The target is EngB, a probable GTP-binding protein from Gemmatimonadota. Its site combines nonpolar side chains from a helix and nearby strands with a rim of polar and charged loop residues. All structures and binding effects here are computed rather than measured.

Target sequence: MAGQGPPGDLPQVAIAGRSNCGKSSLINAVMGRKKLARVSQTPGKTREINFFEVNGEFFVVDLPGYGYARAPEELRERWPTLIDVFLSDNPRLAGVVVLMDSRRGVLPADQRLLSFLADQETPVLYVLTKIDKLNRAGQRDAVDAVRRDLAAPADQVLATSARTREGLETLIESIFALVTPEPAEEP

Starting design, a 63-residue helical minibinder: MTEDEVYDALEAILANPDYSNKEKYEKLRALYKEASKQFEEGGLMDLLKLMIKIIRARDRRSR

This is the structural model for those sequences.
């Protein structure tokens, strides 16, 4: 039944990114179905995690934005312990979508998260947001820069805009691919 | 309890270096029971269930 919470069997895809990277707008655009629970978080509150069940098949997990500052020094240190536990010991985590604002590219807080995920061997999809804020040359430059900075394959970096809906179909397909159960003929 | 207070309690349990995994598990179950009197299933309650499951698995491995 929908809304039962994350049972041990359903896969989860987490959505992460710096505060203000456009995460809420992108999640709303991607979910496209039922009204999302819109949780407005007040600055200074504890970090919250939200689970959105999709088709009874998997969860999209909205993680709190990192780098969110009451003071820059405080937020450069780390996420709350519950986020570390979620990312390191969750056997149903199928992958993490890391959002980066296309105008800002890969920032130090992004690098810290990505190093942590690499140590866990967690699949990562890199997504540039707000690509509509750049002209076409700037869009190409932003994608190329991220691919070089992360040494990432072309199909691991997606350019998106929640406003124009560019790239959203590919992002949705990529999320479904992450959560699709392996075939029975696994080696 | 408010939602913020439940999140703070969850973080305090997980982050406490003095609690064994068994103690964390027991405290998380107590927190879940208390929160369930107030909060509907979904969201926060889903997070609590997940943390309990993870910590239970850690406790079983540490025996």
């Amino acid at each position: 039944m929908a809304g039962q919470g994350p049972p041990g069997d359903l896969p989860q895809v987490a959505i992460a990114g710096r505060s203000n990277c456009g995460k809420s707008s992108l999640i709303n655009a991607v979910m496209g179905r039922k009204k999302l629970a819109r949780v407005s978080q007040t600055p200074g509150k504890t970090r919250e995690i939200n689970f959105f069940e999709v088709n009874g098949e998997f969860f999209v997990v909205d993680l709190p934005g990192y780098g969110y500052a009451r003071a820059p020094e405080e937020l450069r240190e780390r996420w709350p312990t519950l986020i570390d536990v979620f990312l390191s010991d969750n056997p149903r985590l199928a992958g993490v979508v890391v959002l980066m604002d296309s105008r800002r590219g890969v920032l130090p807080a992004d690098q810290r998260l990505l190093s942590f995920l690499a140590d866990q061997e967690t699949p990562v999809l890199y997504v540039l947001t707000k690509i509509d804020k750049l002209n076409r040359a700037g869009q190409r430059d932003a994608v190329d820069a991220v691919r070089r900075d992360l040494a990432a394959p072309a199909d691991q970096v997606l350019a998106t805009s929640a406003r124009t809906r560019e790239g959203l179909e590919t992002l949705i397909e990529s999320i479904f691919a992450l959560v699709t159960p392996e075939p029975a003929e696994e080696p | 309890m408010t939602e913020d207070e439940v999140y703070d309690a969850l973080e305090a349990i997980l982050a406490n270096p003095d609690y064994s995994n068994k103690e964390k598990y027991e405290k998380l179950r107590a927190l879940y029971k208390e929160a369930s009197k107030q909060f509907e299933e979904g969201g926060l309650m889903d997070l609590l269930k997940l943390m309990i499951k993870i910590i239970r698995a850690r406790d079983r491995r540490s025996r």

Each variant mutates the incumbent, the best binder so far, and is compared with it. Mutated residues are always the binder's.

Q: What does K49->R do, at a helix 3 lysine with no consistent target contact?

A: The variant ranks about level, so the starting design stays. The arginine only grazes target Q4, G5 and P6, probably too lightly to matter.

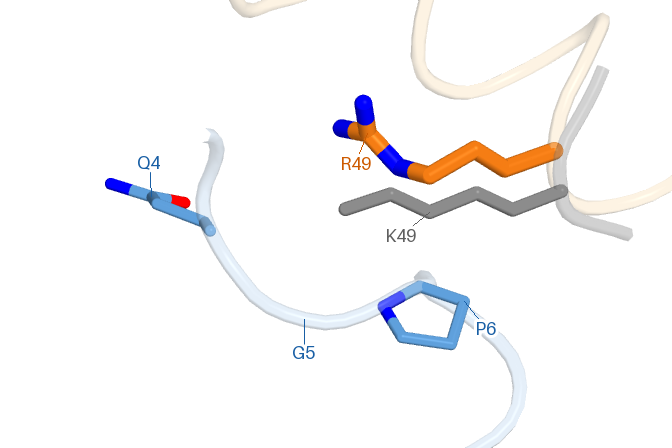
K49->R near target Q4, G5 and P6, with the old side chain gray, the new one orange and target residues blue. In every panel, a dashed line is a polar contact in that particular model; the text follows the consensus of the predictions, so the two can differ.

Q: What about D8->E with E11->L in helix 1? D8 has no regular partner, while E11 rests on target P80 and T81 and hydrogen-bonds to T81 and the L82 backbone.

A: Computed binding goes down. E8 forms a salt bridge with target R78, and L11 meets target R78 and L82. Losing E11's hydrogen bonds may contribute, but neither mutation is tested alone.

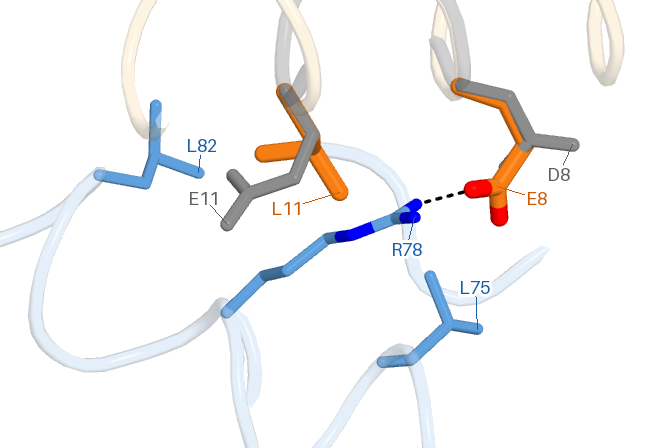
E11->L and D8->E with target L75, R78 and L82, the old binder overlaid on the new pose.

Q: How does D8->S fare alongside I54->Y? In helix 3, I54 lies against target V85, D89 and N90.

A: The pair ranks far lower, and the binder cannot be placed reliably. Tyrosine may be too bulky here, though the serine could share the blame.

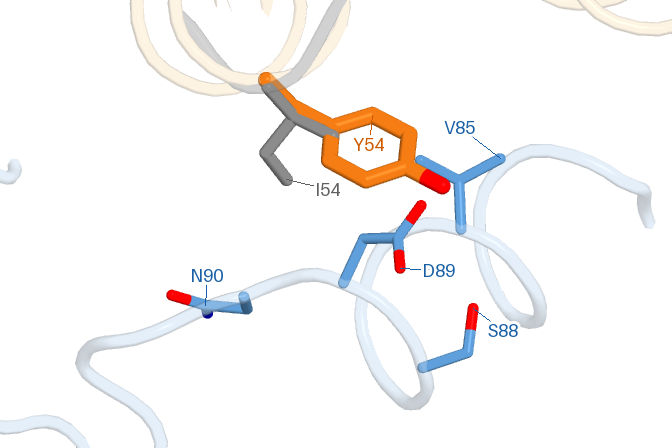
I54->Y overlaid on the earlier pose, with target V85, S88, D89 and N90.

Q: L50, in helix 3, sits against target F51 and F86. What follows from L50->F?

A: It is predicted to be very damaging, leaving no dependable binding geometry. The space beside these rings probably fits leucine but not a larger, rigid ring.

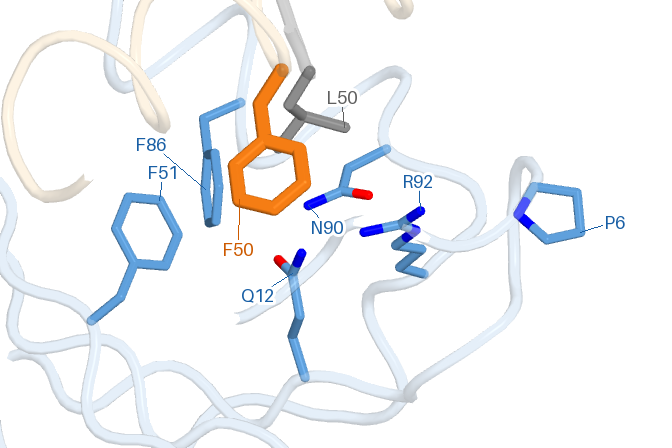
L50->F among target Q12, F51, F86 and N90.

Q: And R61->L, where the helix 3 arginine just brushes target D89?

A: Computed binding falls sharply, and the binder's placement becomes uncertain. So faint a contact hardly explains this, although longer-range attraction to the aspartate may matter.

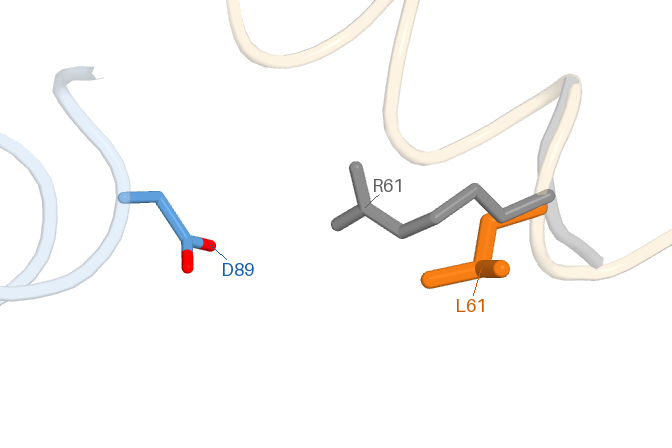
R61->L overlaid on the earlier pose, beside target D89.

Q: What happens with E11->V plus K53->G? E11 hydrogen-bonds to target T81 and L82, and K53 in helix 3 touches target G8.

A: This variant ranks higher and becomes the incumbent. The binder shifts, with V11 against target T81 and L82 and G53 skimming target G8 and R92. Binder Y7 gains target L82, while binder L14 moves from L82 to V85. Shorter side chains may let the helices settle better, but neither mutation can be credited alone.

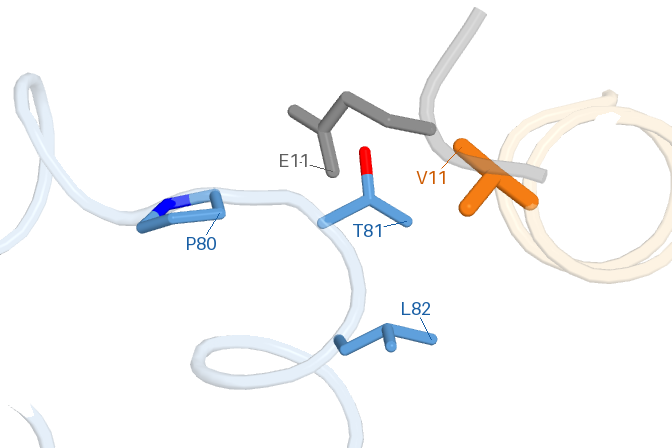
E11->V beside target P80, T81 and L82.

Q: M51 in helix 3 now leans on target L82. What does M51->F bring?

A: Computed binding goes up, and the mutation is carried forward. Binder F51 reaches target I49, L82, V85 and F86, suggesting that its ring fills this hydrophobic patch more fully than methionine does.

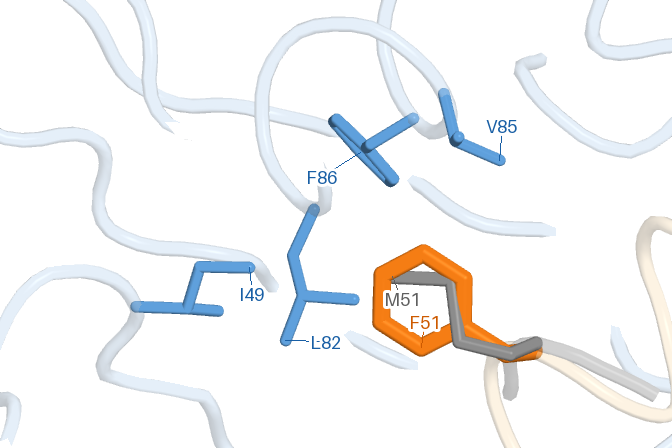
M51->F with target I49, L82, V85 and F86.

Q: What of G42->Y, at a loop glycine that lightly touches target S40?

A: It is predicted to be harmless, without displacing the incumbent. Tyrosine also only grazes S40, so its ring apparently finds little to engage.

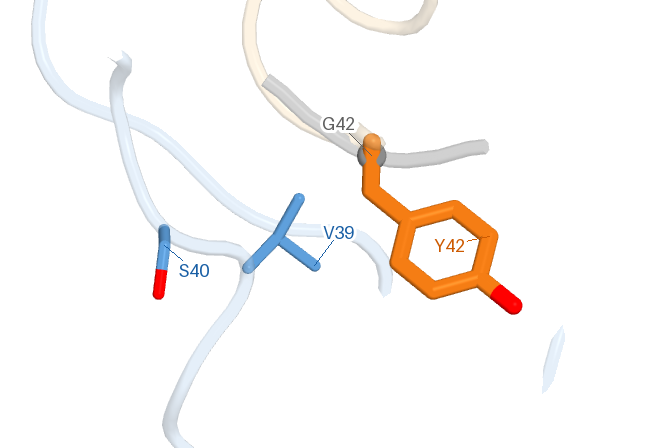
G42->Y near target V39 and S40.

Q: D46 in helix 3 makes a salt bridge with target R38, hydrogen-bonds to target S40, touches target F51 and lies near the like-charged target E53. How does D46->I compare?

A: Computed binding holds about steady, and D46 stays. Isoleucine contacts target S40, F51, E53 and F59. Added packing and relief from repulsion may offset the lost polar bonds.

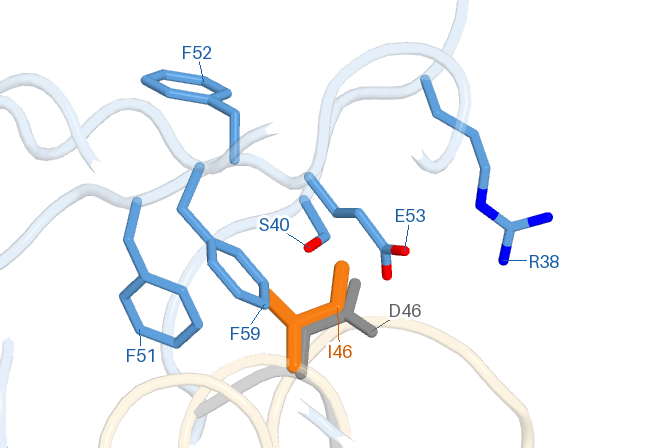
D46->I among target R38, S40, F51, E53 and F59.

Q: What is the effect of Y32->A, removing a helix 2 ring that rests on target P7?

A: The mutation is predicted to be tolerated, though it is not kept. Alanine has no lasting target contact, which suggests the ring contributes little.

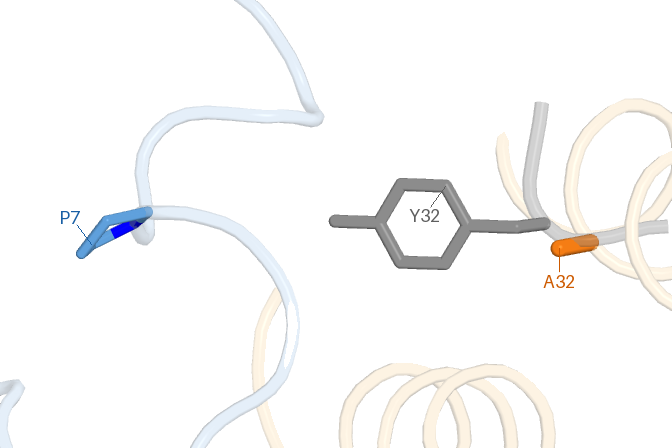
Y32->A beside target P7.

Q: L14 in helix 1 contacts target V85. What comes of L14->Y?

A: The variant ranks much lower. Tyrosine still meets V85, but binder F51 loses target I49, and the binder L50 backbone loses its hydrogen bond to target Q12. The larger ring may push the interface out of alignment.

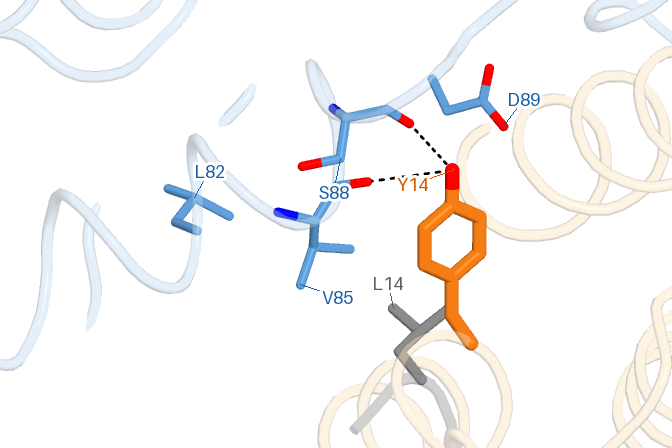
L14->Y with target L82, V85, S88 and D89.

Q: Suppose L14->S accompanies D46->Y, replacing the leucine on target V85 and the aspartate bonded to target R38 and S40?

A: Together they are predicted to be very harmful. S14 scarcely reaches target L82 and V85, Y46 lies on target V39, and the same links to target I49 and Q12 disappear. Lost hydrophobic packing at 14, excess bulk at 46, or both could be responsible.

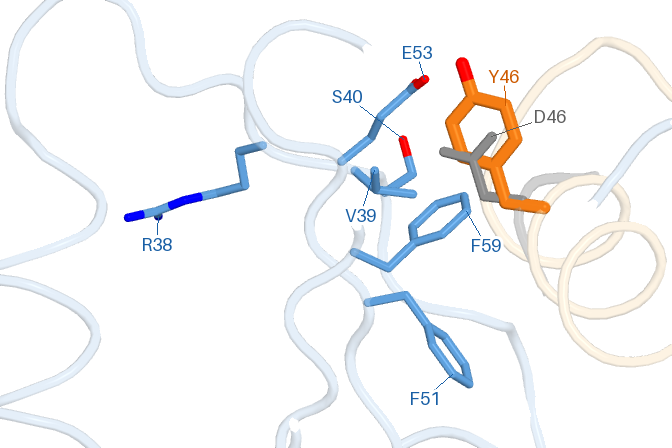
D46->Y among target R38, V39, S40, F51 and E53.

Q: R58 in helix 3 hydrogen-bonds to the backbone of target V85, S88 and D89 and touches P91. What does R58->L do?

A: Computed binding drops steeply, and no trustworthy arrangement emerges. Leucine's side chain cannot donate hydrogen bonds to backbone carbonyls, so it likely removes an anchor.

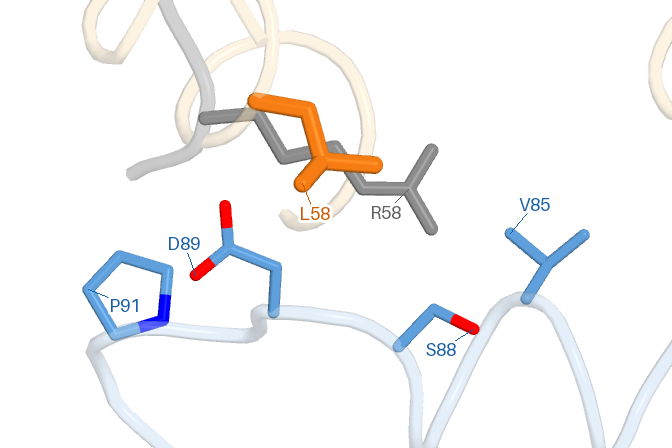
R58->L with target V85, S88, D89 and P91.

Q: And R58->Y, at that same backbone-binding arginine?

A: It too ranks far lower. Tyrosine bonds to the backbone of target V85 and S88 and lies against D89, N90 and P91, but the binder shifts, and its D46 loses the hydrogen bond to target S40. A hydroxyl apparently cannot replace arginine's charge and flexible reach.

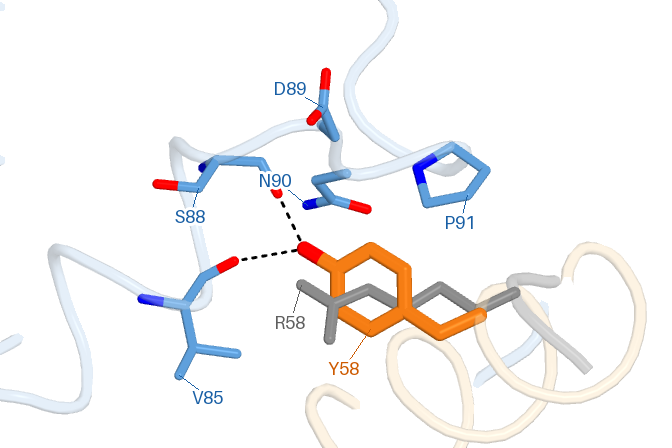
R58->Y with target V85, S88, D89, N90 and P91.

Q: What if D46->N neutralizes the aspartate that sits between target R38 and E53?

A: The ranking hardly moves, and the incumbent remains. Asparagine keeps the hydrogen bond to target S40 and the contact with target F51. Losing both an attraction and a repulsion may roughly cancel out.

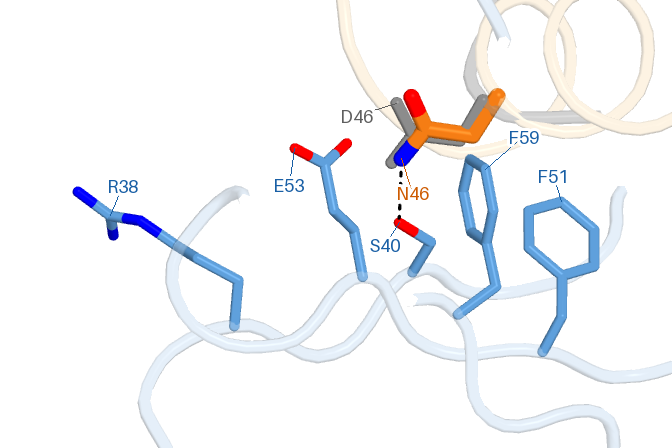
D46->N among target R38, S40, F51 and E53.

Q: A57 in helix 3 nestles against target P91 and R92. How does A57->Q fare?

A: It is predicted to be harmful. Glutamine keeps P91 and hydrogen-bonds to target D9, but the R92 contact goes, as does binder L50's backbone bond to target Q12. A small side chain probably allows a closer approach.

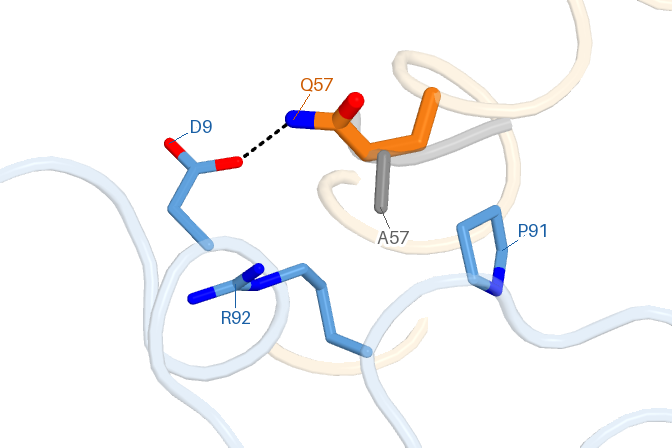
A57->Q near target D9, P91 and R92.

Q: What does D46->S do to the position that bonds with target R38 and S40, close to target E53?

A: The mutation is predicted to be advantageous, giving a new incumbent. Serine keeps touching target F51 and hydrogen-bonds to E53. Isoleucine and asparagine also remove the charge without a gain, so the benefit likely comes from turning E53 into a hydrogen-bond partner.

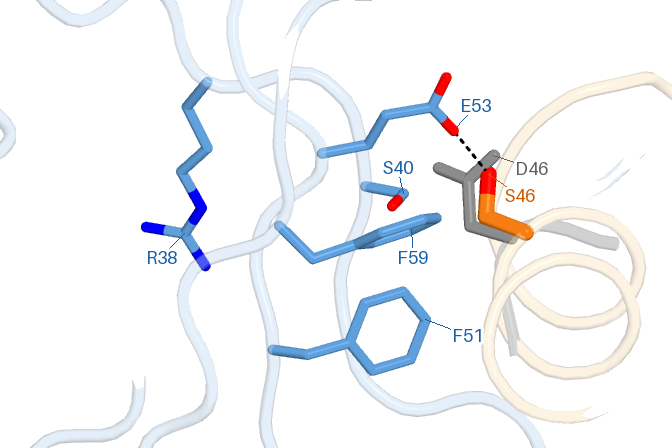
D46->S among target R38, S40, F51 and E53.

Q: L47 in helix 3 rests on target P43 and F51. What results from L47->E?

A: Computed binding goes down greatly. Glutamate retains target F51 but loses P43, and a new salt bridge between binder E3 and target R47 does not compensate. Placing a charge on this nonpolar surface is probably costly.

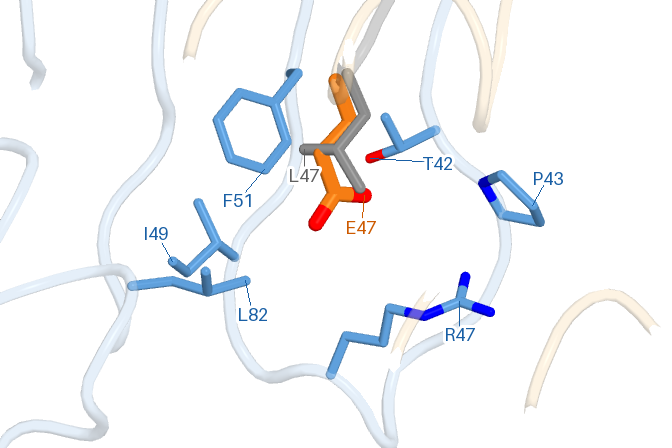
L47->E with target P43, R47, I49, F51 and L82.

The best design overall carries E11->V, D46->S, M51->F and K53->G. It ranks far higher than the start, and its interface is predicted with confidence.

Final sequence: MTEDEVYDALVAILANPDYSNKEKYEKLRALYKEASKQFEEGGLMSLLKLFIGIIRARDRRSR

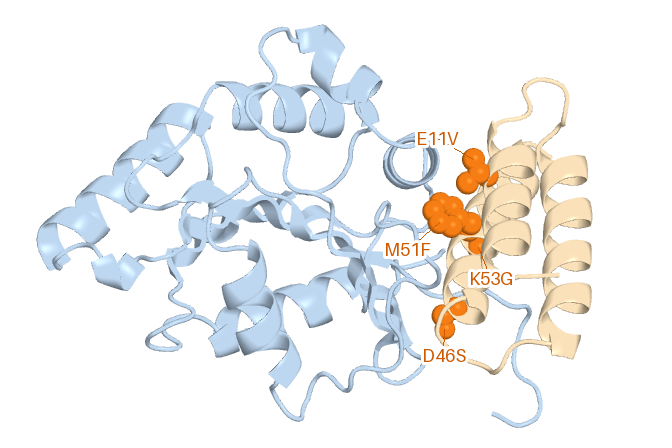
The final complex, with the target pale blue, the binder pale orange and side chains that differ from the start as orange spheres.

Q: What does this target want from a binder?

A: The predictions favor a closely fitted hydrophobic center. On binder helix 3, that means leucines at 47 and 50 against target F51, and phenylalanine at 51 over target I49, L82, V85 and F86, with binder I54 alongside. From helix 1, binder Y7, L10, V11 and L14 cover the target helix around L82 and V85.

At the rim, they favor serine at binder position 46 to bond with target E53, alanine at 57 against target P91, and arginines at 58 and 61. Binder R58 holds the target backbone, while R61 forms a salt bridge with target D89 in the final model. Binder positions 32, 42 and 49 tolerate the mutations tried.

The predictions argue against aromatic rings at binder positions 14 and 50, and possibly 54, as well as a negative charge at 47, a longer side chain at 57, or giving up the arginine at either 58 or 61.